The starting design is an 82-residue minibinder that rests its second and third helices against the target, a hydrogenase maturation protease.

Target sequence: MQKKAIVIGIGNPNFKDDGVGYKIVEQLEGLVDTVCLLNTDLKVIDVMLGYDVAVIVDGVKVGVEPGTIVEIDPFKTFDKVYASGTHSLTVFEVIRIGYQVFQEEMPKEIKIIGVEVEDIDTLDRDCSPKVKAAIPKVVEIIKEYLGLI

Starting design: SEEERQVRETKKEIKAILEKAEAILEEMEELIGEIYSFEQVAEDVITYEAIKDAYQNSNDLDDLKLLKKLSERFLELLEENR

Co-folded model of the target and the binder:
């Protein structure tokens, strides 16, 4: 029985590696419901309501080799850390708020896949070589996870 | 325009909800260590601030309708935990 799934790409496709989520979503159009959002804000909650599974794909800077694929636990580490009045939200806080407020309307499964980026400041609709090489790998991971292969 | 009128009305509704939420949070903050844990109140404050920031920075009607739903549900949760 196939679960209802959505794949959410985060980032700006005009700024080189910041477009990696967009590029991954492009490869999944027609295979699964997809959406691209420019950044992480409360709208991420809206697009996933009513789905059984949500996969979020975003560029990350965690200090590893560019193009490295990182699986991120949406509930890790911040149960003991309190924000001190930040003006922006991490994807973790957005997901936490979603579950706090919408509870059962949120997906039963959320998977976050990060790709380590190198350059997010250059106007370029193509990713750097190492980040570009990660795109088909992430697409395959998502397809396997969602039972599309 | 009709959309501009709806934006103003929706923002007014969200403001009223946020004022009620703020009052409850102030009461909860006074009772940290007695009834409420610091962690619980801090999480609620983070959610309140996120809604407030989005409310102040948006004039998109679709975004504001989502925000109203989010703020209404958040206020209900605060009232249930009071």
């Amino acid at each position: 029985m196939q679960k209802k799934a959505i794949v959410i790409g985060i980032g700006n496709p005009n700024f080189k590696d910041d477009g990696v989520g967009y590029k991954i979503v492009e490869q999944l159009e027609g295979l699964v419901d997809t959406v691209c959002l420019l950044n992480t804000d409360l709208k991420v909650i809206d697009v996933m309501l009513g789905y059984d599974v949500a996969v979020i794909v975003d560029g990350v800077k965690v200090g590893v080799e560019p193009g490295t694929i990182v699986e991120i636990d949406p509930f890790k580490t911040f149960d003991k850390v309190y924000a001190s009045g930040t003006h922006s939200l991490t994807v973790f806080e957005v997901i936490r708020i979603g579950y706090q407020v919408f509870q059962e309307e949120m997906p039963k499964e959320i998977k976050i896949i990060g790709v380590e980026v190198e350059d997010i400041d250059t106007l370029d609709r193509d990713c750097s070589p190492k980040v570009k090489a990660a795109i088909p790998k992430v697409v395959e991971i998502i397809k396997e996870y969602l039972g599309l292969i | 325009s009709e959309e501009e009128r709806q934006v103003r009305e929706t923002k007014k509704e969200i403001k009223a909800i946020l004022e009620k939420a703020e009052a409850i949070l102030e009461e909860m903050e006074e009772l940290i260590g007695e009834i409420y844990s610091f962690e619980q109140v801090a999480e609620d404050v983070i959610t309140y601030e996120a809604i407030k920031d989005a409310y102040q920075n948006s004039n998109d009607l679709d975004d504001l309708k989502l925000l109203k739903k989010l703020s209404e549900r958040f206020l209900e949760l605060l009232e249930e935990n009071r």

On binder helix 2, Glu43, Asp44 and Thr47 form hydrogen bonds with the target's Arg96 and Gln100, while Ala50 touches target Leu89. On helix 3, Lys69, Leu70, Arg73 and Leu77 cover target Val101 and Phe102, and Leu66 lies against target Asp46. Salt bridges join binder Asp63 to target Lys43 and binder Arg73 to target Glu105. All structures and binding outcomes here are computed, and none is measured.

## Variant 1: A50V and D63Y

Modelling A50V with D63Y suggests better binding to the target. Binder Val50 reaches beyond Leu89 to target Leu42 and Ile97. Tyr63 gives up the salt bridge but lies along target Asp41, Leu42 and Lys43, hydrogen bonding to the Leu42 backbone. Binder Leu67 now meets Leu42 too. Burying this hydrophobic patch probably helps, though neither replacement can be credited alone. Both enter the working design.

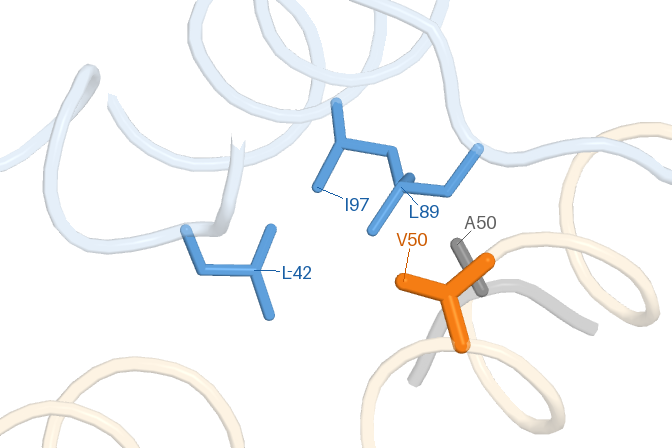
A50V, with the old side chain gray, the new one orange, and target Leu42, Leu89 and Ile97 blue. Here and below, any dashes link polar atoms that lie close in one sampled model; the text goes by what most predictions agree on, which may be fewer bonds.

## Variant 2: E43K

Against the working design, E43K is predicted to be roughly equivalent. In that design, binder Glu43 forms a salt bridge with target Arg96. Lysine loses it but still lies against the arginine and makes a backbone hydrogen bond to it, so the negative charge appears dispensable. Glu43 stays.

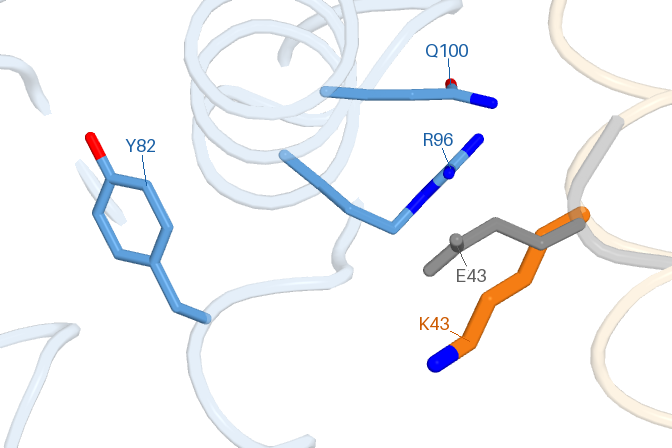
E43K beside target Tyr82, Arg96 and Gln100.

## Variant 3: L66Q

The predicted change in binding for L66Q is a large decrease. Binder Leu66 rests against target Asp46, whereas the glutamine variant cannot be placed reliably. The position may need a nonpolar side chain despite its charged neighbor, and leucine is retained.

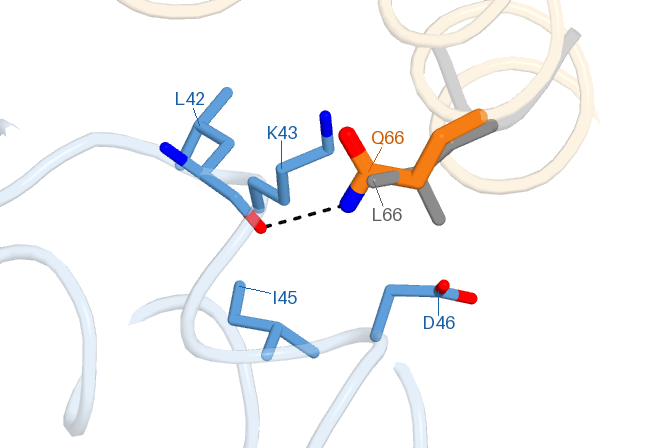
L66Q near target Leu42, Lys43, Ile45 and Asp46.

## Variant 4: D60A

The D60A variant is expected to bind far less tightly than the working design. Asp60, in a binder loop, pairs with target Lys43, and alanine cannot supply that salt bridge. This plausibly explains the loss, although the new binding arrangement is uncertain. Asp60 remains.

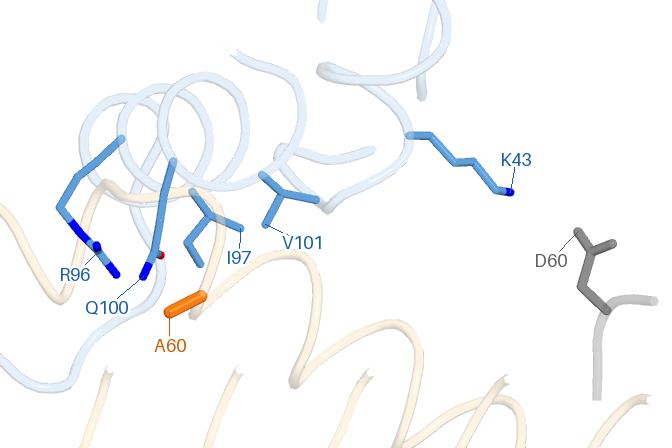
D60A laid onto the earlier design's pose, with target Lys43 among the residues drawn.

## Variant 5: L66K and L77R

Calculations on L66K with L77R suggest much poorer binding. Lys66 forms a salt bridge with target Asp46. Arg77, replacing a leucine that only grazes the target, touches Gln103 and hydrogen bonds to the Val101 backbone, while binder Phe74 also reaches Val101. These added contacts do not explain the decline, and the pair is dropped.

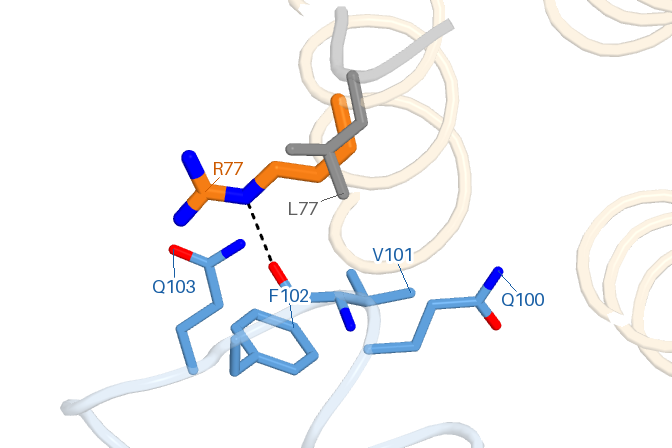
L77R beside target Gln100, Val101, Phe102 and Gln103.

## Variant 6: E39V and Y63L

Relative to the working design, E39V with Y63L is predicted to be far weaker. Binder Glu39 has no lasting target contact, but Tyr63 makes a hydrogen bond to the target's Leu42 backbone that a leucine side chain cannot. Suspicion therefore falls on Y63L, though two replacements and an uncertain structure leave the cause open. Neither is kept.

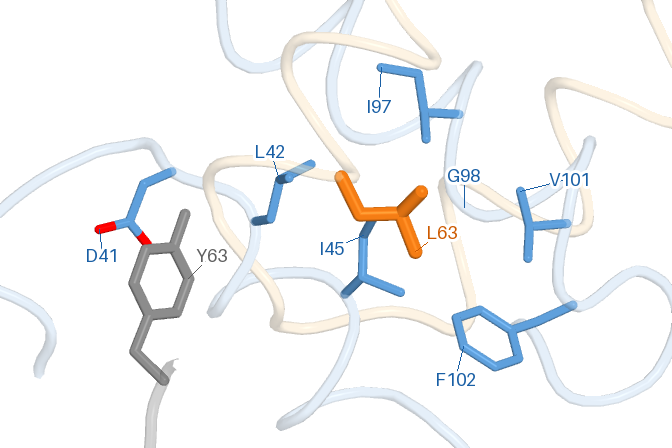
Y63L superimposed on the earlier design's pose, with target residues including Asp41, Leu42 and Ile45.

## Variant 7: L66K and K69I

The computed effect of L66K with K69I is a steep fall in binding. The original binder residues touch target Asp46 and Phe102, respectively, and the new contacts cannot be assigned. Both pairs containing Lys66 fare badly, which fits a nonpolar preference there without isolating it. The working design stands.

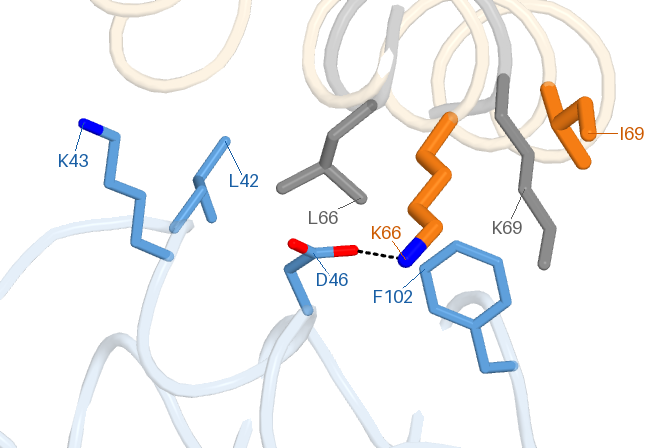
L66K and K69I near target Leu42, Lys43, Asp46 and Phe102.

## Variant 8: E43I

The E43I complex is modelled as much less tightly bound than that of the working design. No dependable arrangement emerges to replace the pairing of binder Glu43 with target Arg96. Since lysine is tolerated, isoleucine's branched, nonpolar shape is a likelier cause than the missing negative charge. It is set aside.

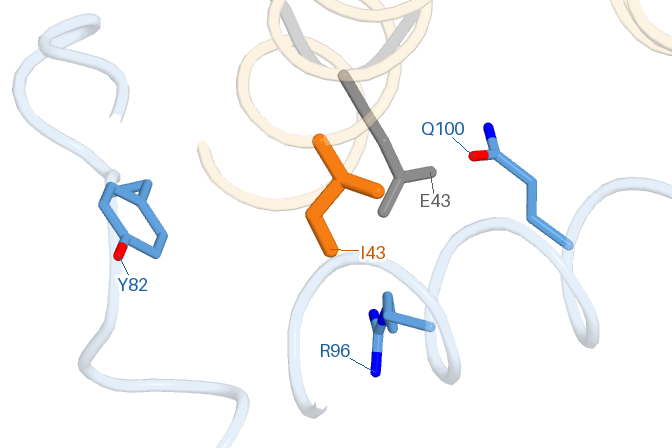
E43I with target Tyr82, Arg96 and Gln100.

## Variant 9: E43Y

Modelling E43Y points to poorer binding. Binder Tyr43 still leans on target Arg96, but has neither glutamate's salt bridge nor the backbone hydrogen bond seen with lysine. Ring contact alone seems an incomplete substitute, so glutamate stays.

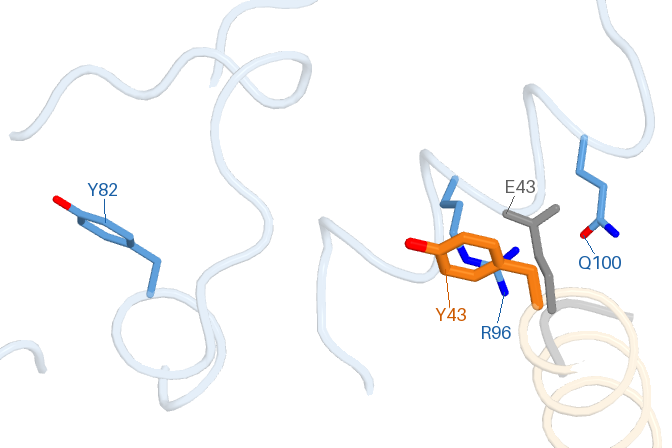
E43Y near target Tyr82, Arg96 and Gln100.

## Variant 10: V50F

Compared with the working design, V50F is weaker in prediction. Binder Phe50 touches target Leu42, Leu89 and Ile97, just as valine does. However, binder Thr47 loses its packing against target Gln100, and Tyr63 loses both its hydrogen bond to target Leu42 and its contact with Lys43. The ring may displace its neighbors without compensation, and valine is kept.

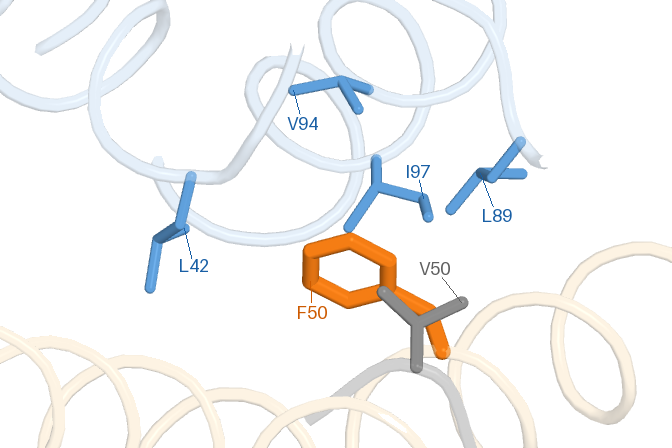
V50F among target Leu42, Leu89, Val94 and Ile97.

## Variant 11: Y63E

For Y63E, the expected change in binding is a large decrease. Binder Glu63 still touches target Lys43 but brings a negative charge close to target Asp41. The contacts of binder positions 63 and 67 with target Leu42 disappear. Repulsion and lost burial probably both contribute, and Tyr63 remains.

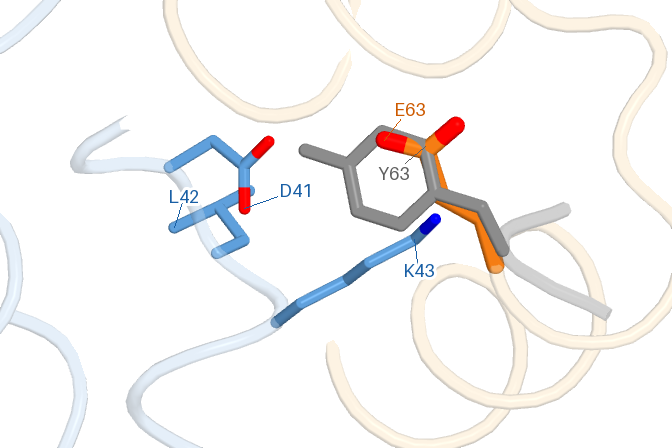
Y63E beside target Asp41, Leu42 and Lys43.

## Variant 12: E43F

The E43F variant is predicted to hold the target far less tightly than the working design does. The salt bridge to target Arg96 is removed, and the binder's position becomes uncertain. As with isoleucine, a wholly nonpolar side chain seems ill suited beside this arginine. The replacement is discarded.

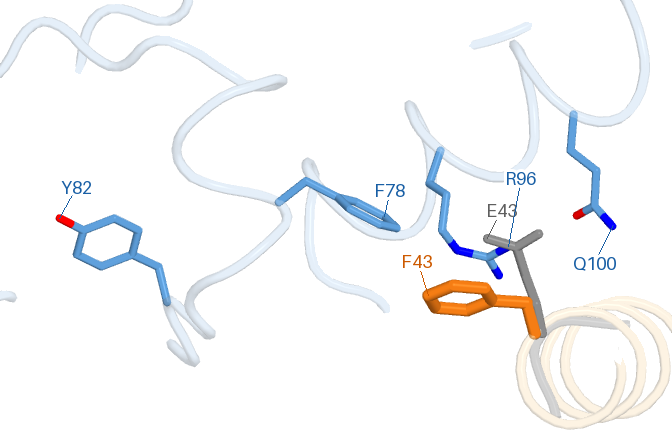
E43F with target Phe78, Tyr82, Arg96 and Gln100.

## Variant 13: I46S

Calculations on I46S suggest better binding. On binder helix 2, Ile46 only brushes target Glu93 and Arg96, whereas serine hydrogen bonds to Glu93. A small hydroxyl group presumably suits these charged surroundings better than an underused hydrophobic side chain. Ser46 joins the working design.

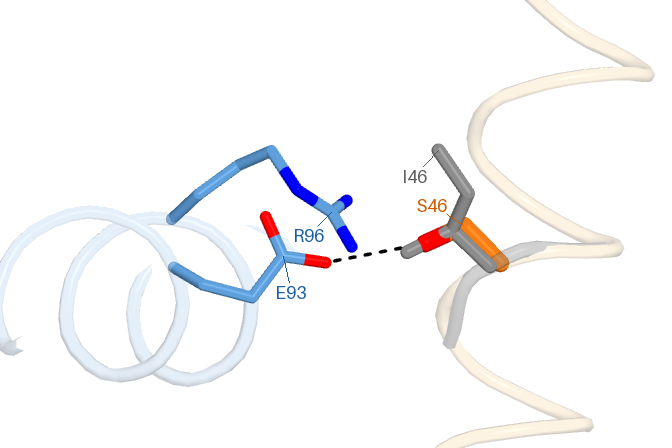
I46S beside target Glu93 and Arg96.

## Variant 14: T47L and R73F

Against the updated working design, T47L with R73F is computed to be much weaker. Leucine lacks the hydroxyl of binder Thr47, which hydrogen bonds to target Arg96 and Gln100. Phenylalanine cannot reproduce the salt bridge from binder Arg73 to target Glu105. Either loss could matter, and no trustworthy structure distinguishes them. Both replacements are dropped.

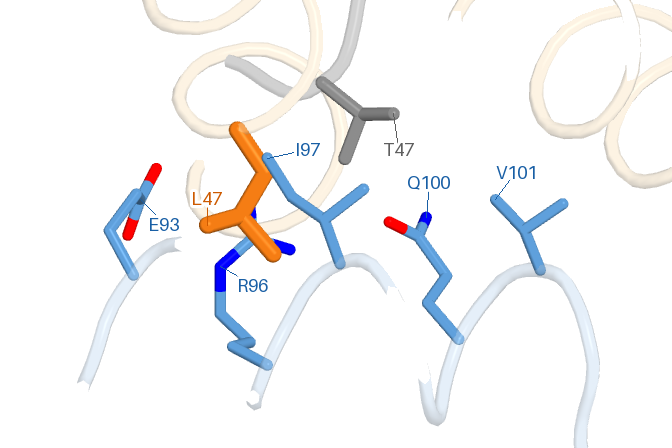
T47L laid onto the earlier design's pose, near target Arg96, Ile97 and Gln100.

## Variant 15: V50Y

Predicted binding shows essentially no change with V50Y. Binder Tyr50 keeps target Ile97, trades Leu89 for Val94, and hydrogen bonds to the Leu42 backbone, a bond that binder Tyr63 loses. Binder Thr47 also loses its packing against target Gln100, while Leu66 and Leu77 gain target Leu42 and Val101, respectively. These gains may offset the ring's bulk in a way phenylalanine does not. Val50 stays.

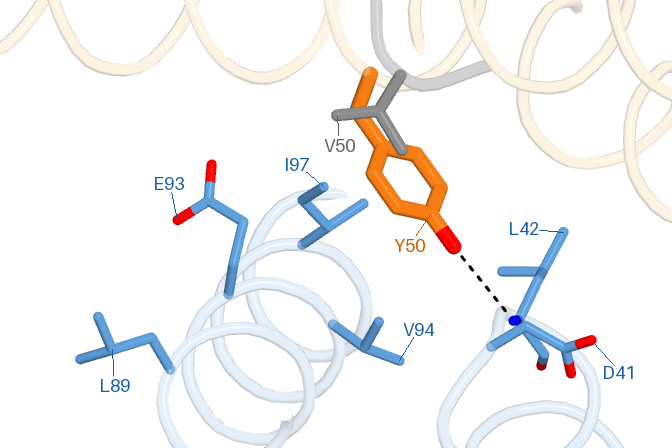
V50Y among target Leu42, Leu89, Val94 and Ile97.

## Variant 16: E43I alongside Ser46

With Ser46 present, the E43I variant is again expected to bind much less tightly than the working design. Binder Ile43 merely skims target Arg96 and Gln100, where glutamate lies closely against Arg96. This supports a need for reach and polarity, and Glu43 is retained.

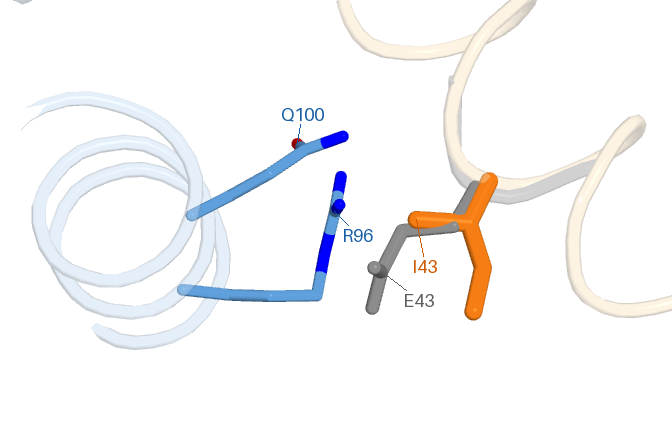
E43I near target Arg96 and Gln100.

## Variant 17: D44L and R73M

Modelling D44L with R73M suggests far poorer binding. The nonpolar replacements remove the binder groups that hydrogen bond to target Gln100 and pair with target Glu105, and the resulting geometry is unresolved. Those polar links probably matter, but their separate contributions are unknown. Neither replacement is adopted.

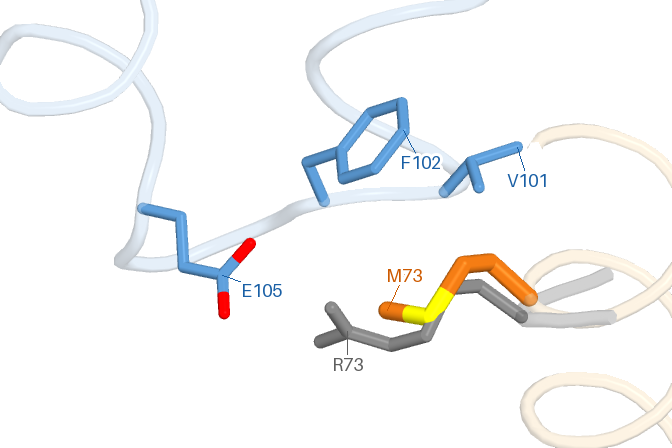
R73M beside target Val101, Phe102 and Glu105.

## Variant 18: L66F

Set against the working design, L66F is predicted to be stronger. Binder Phe66 keeps leucine's contact with target Asp46 and extends to Leu42, Ile45 and Phe102, while binder Leu77 settles against target Val101. The ring appears to bridge two hydrophobic patches, consistent with the poor result for polar glutamine. Phe66 is carried forward.

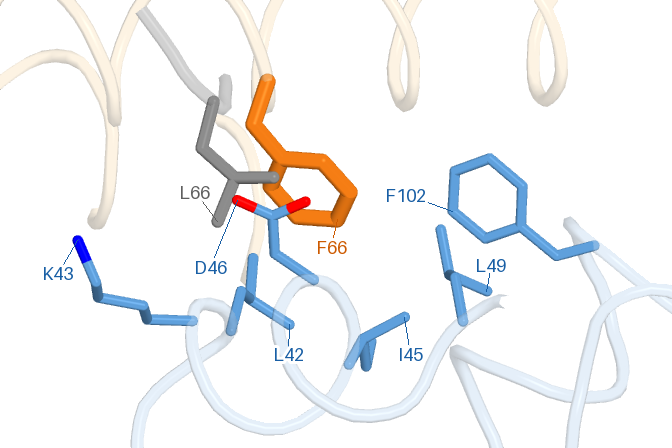
L66F among target Leu42, Ile45, Asp46 and Phe102.

## Variant 19: E49R

The computed change in binding for E49R is negligible. Neither glutamate nor arginine at this position on binder helix 2 makes a persistent target contact, which probably explains why reversing the charge matters so little. Glu49 stays.

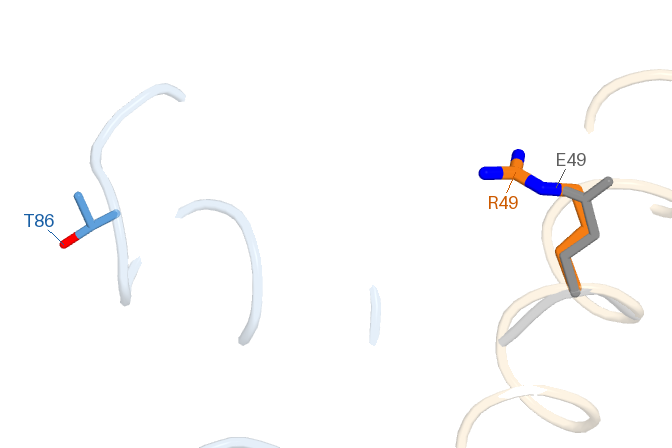
E49R with target Thr86.

## The resulting design

The best design overall carries I46S, A50V, D63Y and L66F. It is predicted to bind far better than the starting design, and its interface is modelled with confidence.

Final sequence: SEEERQVRETKKEIKAILEKAEAILEEMEELIGEIYSFEQVAEDVSTYEVIKDAYQNSNDLDYLKFLKKLSERFLELLEENR

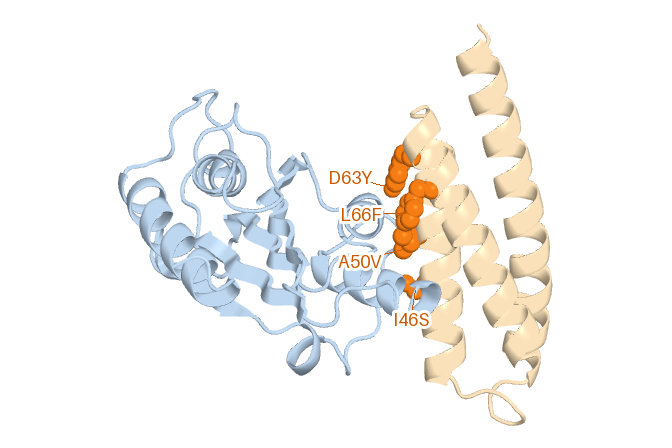
The whole final complex, with the target pale blue, the binder pale orange, and side chains that differ from the start as orange spheres.

The predictions favor a binder that covers the target's hydrophobic surface from Leu42 and Ile97 across to Val101 and Phe102. Valine suits binder position 50, where tyrosine is comparable and phenylalanine poorer. Tyrosine at 63 combines packing with a hydrogen bond to the target backbone, and phenylalanine at 66 spans the surface, supported by binder Leu67, Leu70, Phe74 and Leu77.

Around this core, the predictions favor polar binder residues: serine at 46 for target Glu93, aspartate at 60 for target Lys43, and a long, flexible glutamate or lysine at 43 for target Arg96. Binder Asp44, Thr47 and Arg73 also seem worth preserving, although the evidence comes only from paired replacements. The choices to avoid are isoleucine or aromatic rings at 43, glutamate at 63, and glutamine or, probably, lysine at 66.